Replacements in an antibody Fv against a Pseudoalteromonadaceae transcriptional regulator

The starting design was an antibody Fv modelled against a transcriptional regulator from Pseudoalteromonadaceae, with its VH loops making most of the contacts. Every structure and binding outcome here was computed, and none was measured.

Target, possibly one domain of the protein: MKNNALKKAINIFGDQTSLSKAIGCSQQNISYWLKTGKVAADKVIPLERATGIPRYEFRPDIFPDDNDNNKRAA

Starting design, numbered sequentially along each chain: VH: EVQLVQSGAEVKKPGESLKISCQSSGYDFGDYYRGWVRQMPGKGLEWMGIINLYVNLPRYSPSFQGQVTISADKSISTAYLQWSSLKASDTAMYYCVRLRISSKNVFLAYWGQGTLVTVSS VL: AIQLTQSPSSLSASVGDRVTITCRASQGGIDDVAWYQQKPGKAPKLLIYDESYKPSGVPSRFSGSGSGTDFTLTISSLQPEDFATYYCQQDERLVLTFGGGTKVEIK

The two are predicted to dock like this:
């Protein structure tokens, strides 16, 4: 799903401005990523740290889903 | 192996302060949050709040805002729950939890053994 | 805030029975709920997350389903060790809400 992780991140912080301050970017950066569906590569780890959302939910093309066997049903 | 080890049971009087702890070990993906859940005797589960260990920012359930303090010491992987003045109604089991967060939900992947707090005259 | 209402609050069933527990949200917009099992004297443990995904070691007889405001936990063939209280849970901006619990007793 396009933008689900970024939308969750914004929701956790309340608005785009609050999230941008937490990860060291501008609100305009976040608005741009919502349009493109693609968070900047160098902000993925800051996003994970600030929100707890796994890096592979933001950029699976860079960070493959390390499929945790303990997390999926048989 | 992920473990959450909580401090031992407490017997306190009303008006006393208390700080209980939860030390975590083991790695799990997305290990940034610690939370607290209250269970009053014979009752269900109540969310108290969480702290993000990396940004050191607590967030409280509205029911618990101003009633407790959630804090952490990342250097020893320990979260704390603290009361400045206990009430008899604080008698409960308190569970420490480690959260997993996804775009779809937030769930409580790991639970501590619980700390029983008894507040009585 | 979103309220979760579980039903029934308690039930008794025989080994082998199919058991269904429901969790209803007071408003829509919930993507999913998680389910927990708590045995007497023990901490709760996670059963279901992300729709119907389960941690390793959770028996195949447990399944979750639902969308919108209505979610269910199903135990396809109740076993004696399934005597427990079950809770659903959702989040809204990292404020979690639990259902009131459903106590399952084995006849």
């Amino acid at each position: 799903m396009k933008n689900n992780a970024l939308k969750k991140a914004i929701n956790i912080f309340g608005d785009q401005t609050s999230l941008s301050k937490a990860i060291g970017c501008s609100q305009q950066n976040i608005s741009y990523w919502l349009k493109t569906g693609k968070v900047a590569a160098d902000k993925v780890i800051p996003l994970e740290r600030a929100t707890g959302i796994p890096r592979y939910e933001f950029r699976p093309d860079i960070f493959p889903d390390d499929n945790d066997n303990n997390k999926r049903a048989a | 192996e992920v473990q959450l080890v909580q401090s031992g049971a407490e017997v306190k009087k009303p008006g006393e302060s208390l700080k209980i702890s939860c030390q975590s070990s083991g790695y799990d993906f997305g290990d940034y949050y610690r939370g607290w859940v209250r269970q009053m005797p014979g009752k269900g589960l109540e969310w108290m709040g969480i702290i993000n260990l990396y940004v050191n920012l607590p967030r409280y359930s509205p029911s618990f805002q101003g009633q407790v303090t959630i804090s952490a010491d990342k250097s020893i992987s320990t979260a704390y729950l603290q009361w400045s003045s206990l009430k008899a109604s604080d008698t409960a089991m308190y569970y420490c939890v480690r959260l997993r967060i996804s775009s779809k939900n937030v769930f409580l992947a790991y639970w501590g053994q619980g700390t029983l707090v008894t507040v009585s005259s | 805030a979103i309220q979760l209402t579980q039903s029934p609050s308690s039930l008794s069933a025989s080994v082998g029975d199919r058991v269904t527990i429901t969790c209803r949200a007071s408003q829509g917009g919930i993507d999913d709920v998680a389910w927990y099992q708590q045995k007497p004297g023990k901490a709760p443990k996670l059963l279901i997350y992300d729709e119907s995904y389960k941690p390793s070691g959770v028996p195949s007889r447990f399944s979750g389903s639902g969308s919108g405001t209505d979610f269910t936990l199903t135990i396809s063939s109740l076993q004696p060790e399934d005597f427990a209280t079950y809770y659903c849970q959702q989040d809204e901006r990292l404020v979690l809400t639990f259902g009131g619990g459903t106590k399952v007793e084995i006849k």

CDR-H1 and CDR-H2 lay against the target's E48 to G52, where a helix runs into a loop. CDR-H3 reached across that loop to the helical residues N4, A5 and E57. CDR-L3 met the target's first helix at K8, N11 and I12, while other VL residues touched the tail at R72.

We began with VL D91W/R93K. D91 formed a salt bridge with target K8, and R93 rested on target N11. Predicted binding was weaker, and the mutant could not be placed reliably. Losing the charge partner of K8 is a plausible cause, though the replacements were not separated.

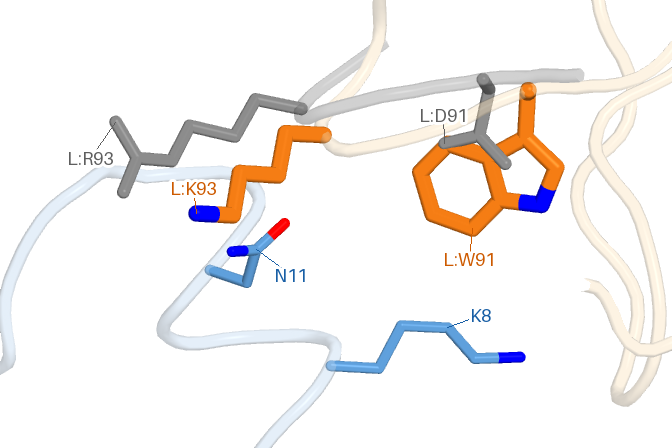
VL D91W/R93K beside target K8 and N11, with old side chains in gray, new ones in orange and target residues in blue. Each close-up shows one of several predicted models, with close polar atoms joined by dashes; some don't hold up in repeat predictions, and the text doesn't count them.

Next came VH Y32R. The tyrosine hydrogen-bonded to target E48 and lay against E48, R49 and G52. Predicted binding was about unchanged, so we kept the start. The arginine only grazed those residues, the pose shifted and some neighboring contacts went, suggesting that the tyrosine was dispensable.

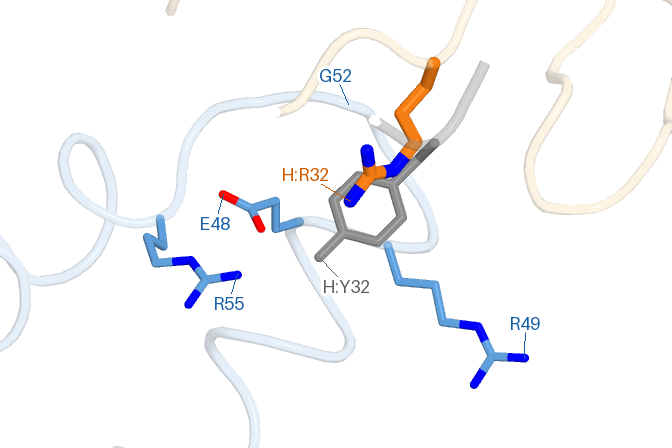
VH Y32R with target E48, R49, G52 and R55.

VH I101W replaced an isoleucine that sat on target G52 and I53. It scored far below the start, with no dependable pose. The indole may be too bulky for a position so close to the target's loop.

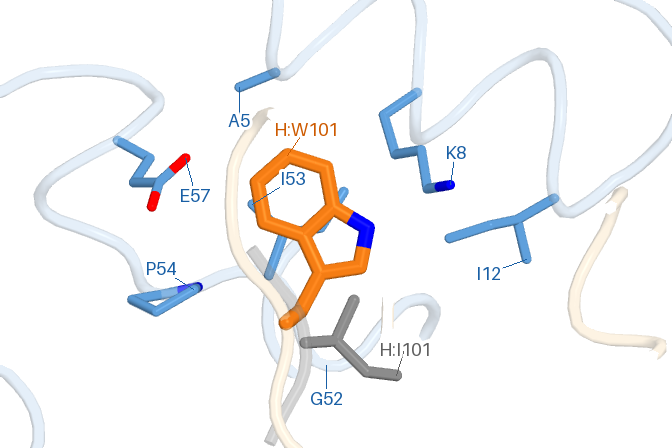
VH I101W among target K8, I12, G52, I53 and P54.

VH S103G changed a serine that touched target N4 and A5 and hydrogen-bonded to E57 through both side chain and backbone. It was predicted to weaken binding, and the placement became uncertain. Glycine lacks the hydroxyl and loosens the backbone, and either could undermine the hold on E57.

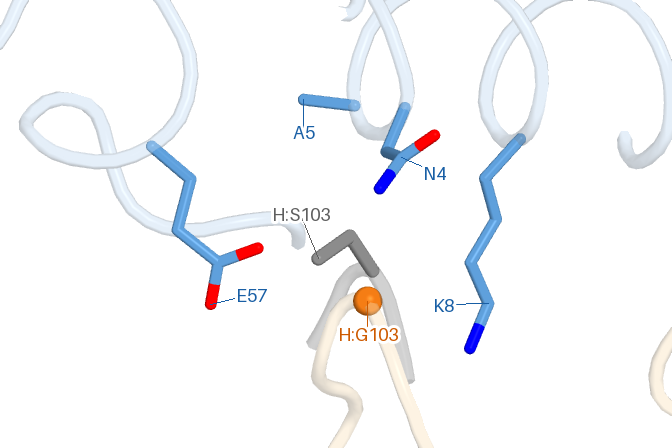
VH S103G with target N4, A5, K8 and E57.

In VH S102R, the original serine only brushed target K8, P54 and E57. Predicted binding was stronger, and this became the best design so far. The arginine lay along P54 and E57, and VL Y53 gained contact with target K71, although VH Y32 lost its hydrogen bond to E48. The longer side chain probably covered surface that serine could hardly reach.

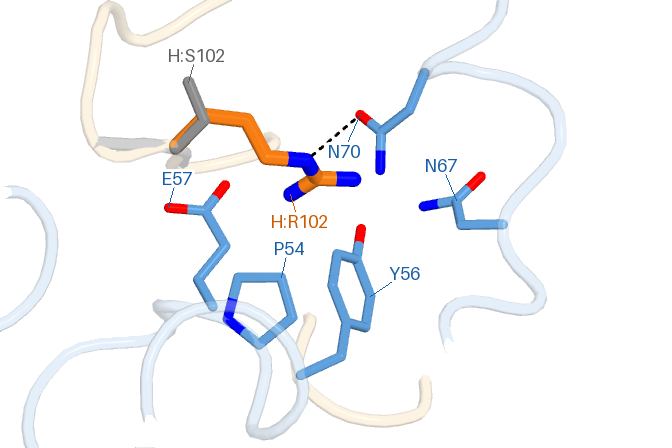
VH S102R near target P54, Y56 and E57.

On that background we tried VH S103K, where the serine still touched target N4 and bonded to E57. The mutant scored far below the best design so far and had no reliable pose. Lysine might seem a natural partner for glutamate, but this site apparently needs a short hydrogen-bonding group.

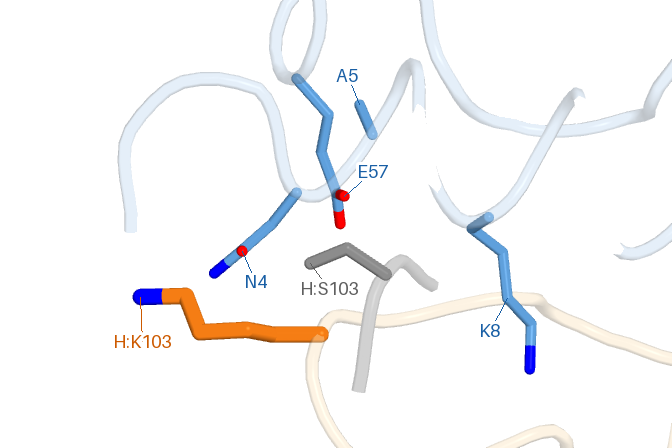
VH S103K laid onto the earlier design's pose, with target N4, A5, K8 and E57.

VH G30H/I101H changed a glycine that skimmed target G52 and the isoleucine resting on that same residue. Predicted binding was much weaker, and no trustworthy arrangement emerged. A ring at VH 101 may again have crowded the loop, but G30H could share the blame.

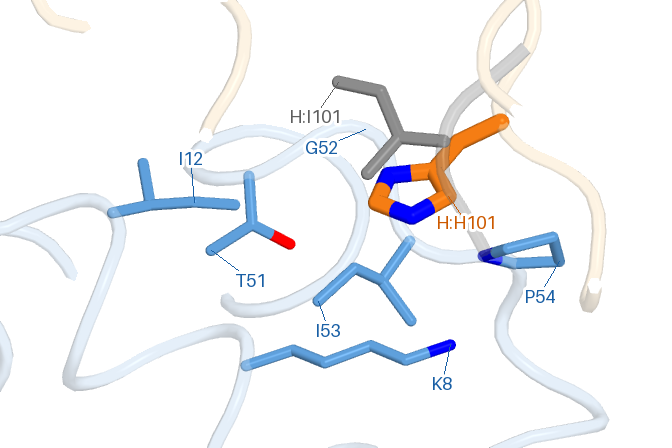
VH I101H with target T51, G52, I53 and P54.

Then came VH Y33W. The tyrosine hydrogen-bonded to the backbone of target A50 and covered T51 and G52. The replacement was predicted to strengthen binding and was carried forward. Tryptophan lay against target I12 and bonded to the T51 backbone. As the pose shifted, VH F29 gained target I45 and R49, while VH N52 and Y54 lost hydrogen bonds to R49. The indole probably suits this spot because it offers both a broad nonpolar face and a donor.

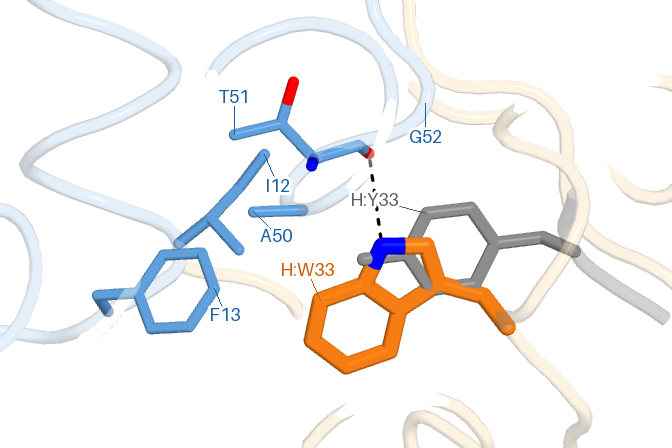
VH Y33W with target I12, F13, A50, T51 and G52.

VH W33V/I101Q altered that tryptophan along with the isoleucine, which now touched target K8, I12 and I53. It scored far below the best design so far. Valine scarcely reached I12 or T51, glutamine kept only I53, and the pose moved, pulling VH F29 off target I45 and R49. Lost nonpolar contact at either position could account for this.

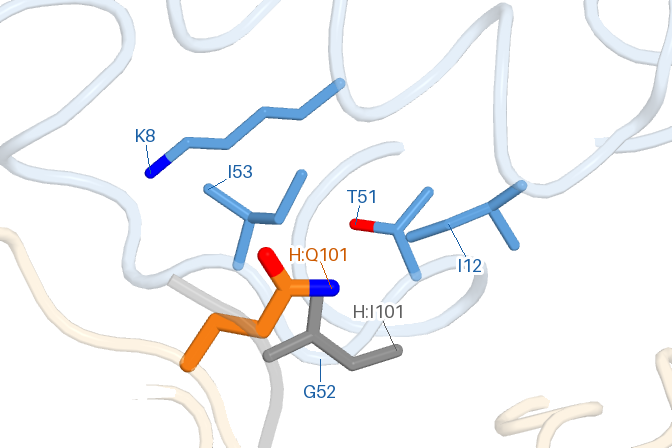
VH I101Q with target K8, I12, T51, G52 and I53.

VH K104Y replaced a lysine with no consistent target contact. Predicted binding stayed about level, and we did not keep the mutant. The tyrosine only grazed target E57, so its ring seemed to find little to cover.

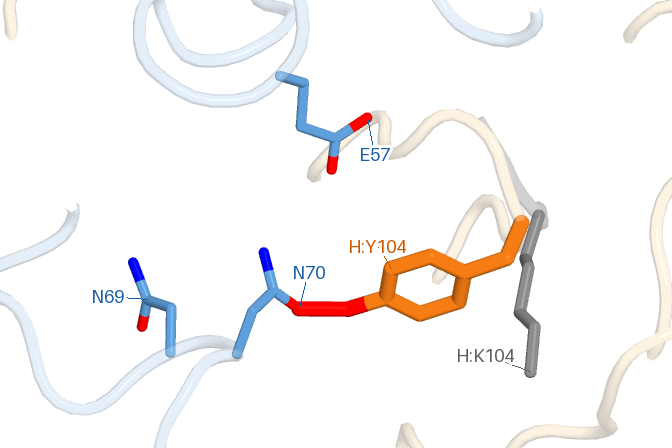
VH K104Y with target E57, N69 and N70.

We then combined VH S103G with VL Y53F. The serine held target N4 and E57, while the tyrosine by now had no lasting contact. Predicted binding was far weaker, with no dependable pose. This agrees with S103G alone, although the share owed to Y53F is unknown.

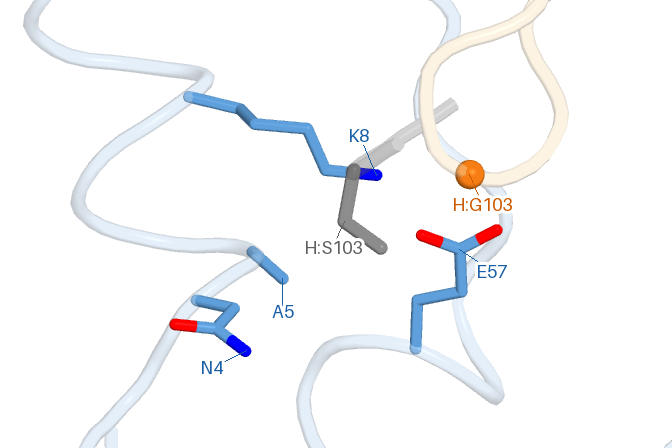
VH S103G with target N4, A5, K8 and E57.

VH L57F changed a leucine that made no regular contact with the target. The mutant scored below the best design so far. Phenylalanine found no partner either, and VL R93 lost a hydrogen bond to the backbone of target G14. The contacts do not show how these are connected.

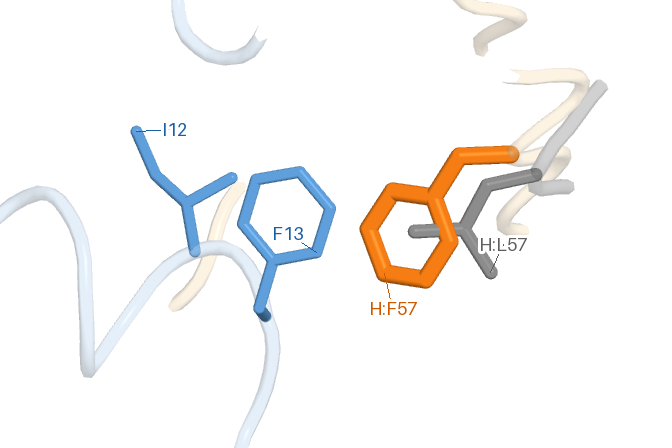
VH L57F with target I12 and F13.

In VH Y32P/I101V, the tyrosine had been lying on target R49, and the isoleucine on K8, I12 and I53. Predicted binding was stronger, and both replacements were carried forward. Proline settled against target T51 and G52, and valine retained K8 and I53. Compact nonpolar side chains may fit this turn closely, and proline may stiffen CDR-H1, but neither was tested alone.

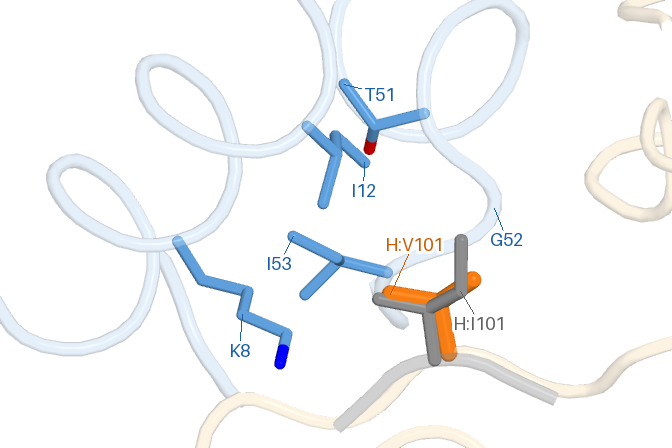
VH I101V with target K8, I12, T51, G52 and I53.

VH S103K/V106W changed the serine bonded to target E57 and a valine that just brushed target K8. The pair was predicted to weaken binding greatly, and its placement was unreliable. S103K had done similar damage alone, so we learned little about V106W.

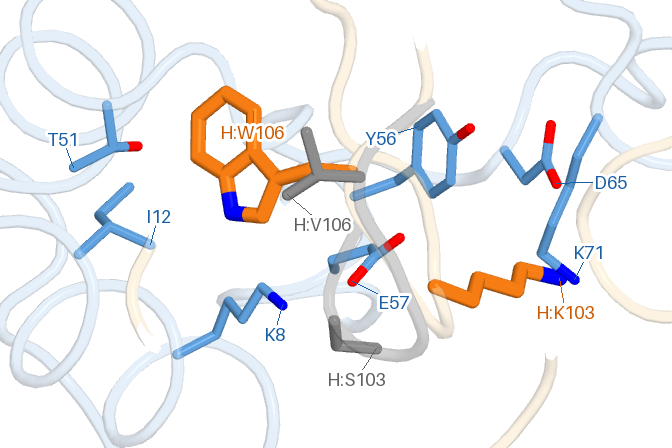
VH S103K/V106W laid onto the earlier design's pose, with target K8, I12, Y56 and E57.

VH R59Q replaced an arginine that hydrogen-bonded to the backbones of target I12 and F13 and leaned on F13. It scored about level with the best design so far and was not adopted. Glutamine kept the bond to I12, suggesting that a neutral donor can serve here.

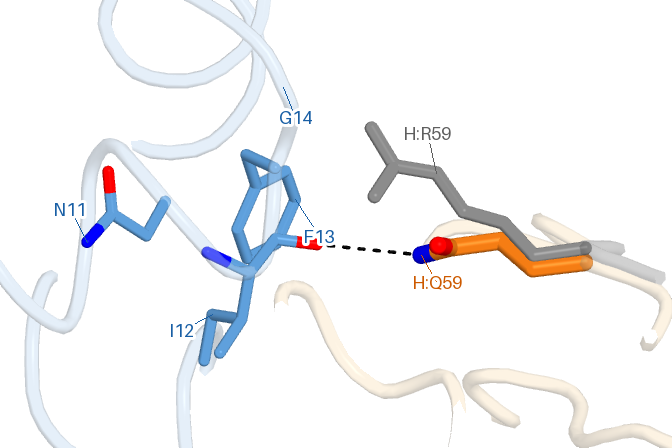
VH R59Q with target N11, I12, F13 and G14.

VH N105G was paired with VL D91S. The asparagine grazed target K8, and the aspartate formed a salt bridge with it. Predicted binding was weaker. Both new residues hardly touched K8, and VH V101 lost contact with it, although VL D31 took up a salt bridge. That substitute may have been poorer, but an effect of N105G cannot be excluded.

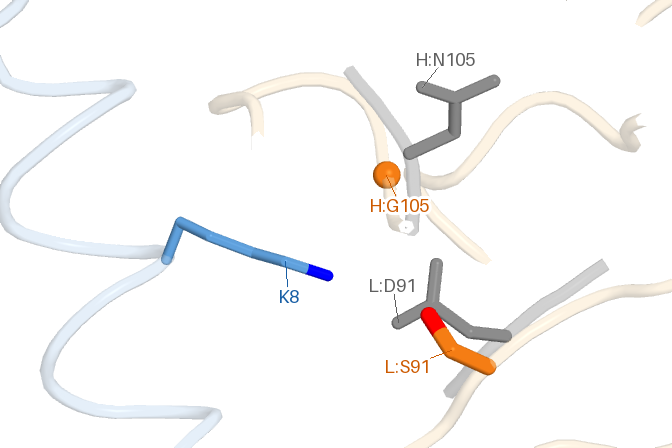
VL D91S and VH N105G with target K8.

The best design overall carried VH Y32P/Y33W/I101V/S102R and an unchanged VL. It scored far above the start, with a confidently predicted interface.

Final design: VH: EVQLVQSGAEVKKPGESLKISCQSSGYDFGDPWRGWVRQMPGKGLEWMGIINLYVNLPRYSPSFQGQVTISADKSISTAYLQWSSLKASDTAMYYCVRLRVRSKNVFLAYWGQGTLVTVSS VL: AIQLTQSPSSLSASVGDRVTITCRASQGGIDDVAWYQQKPGKAPKLLIYDESYKPSGVPSRFSGSGSGTDFTLTISSLQPEDFATYYCQQDERLVLTFGGGTKVEIK

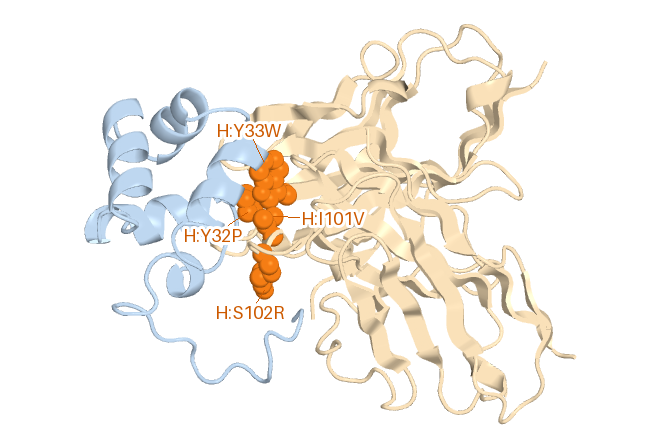
The final complex, with the target in pale blue, the binder in pale orange and side chains that differ from the start as orange spheres.

So what does this target want? The predictions favor a small hydrogen-bonding residue at VH 103, where serine meets target E57, with a long arginine at VH 102 lying on target P54. They favor tryptophan at VH 33 to span target I12, F13 and the T51 backbone, and a compact aliphatic residue at VH 101 against target K8 and I53, in combination with proline at VH 32. An acid at VL 91 facing target K8 appears worth keeping, though it was only changed in pairs. At VH 59, arginine or glutamine can supply a donor to the target's I12 backbone. VH F29, N52 and Y54 also hold the target's helix around R49 and A50, but were never varied.

The predictions argue against glycine or lysine at VH 103, tryptophan at VH 101 and, less certainly, histidine or glutamine there. Aromatic rings at VH 57 and 104, which found little target surface to cover, brought no predicted gain.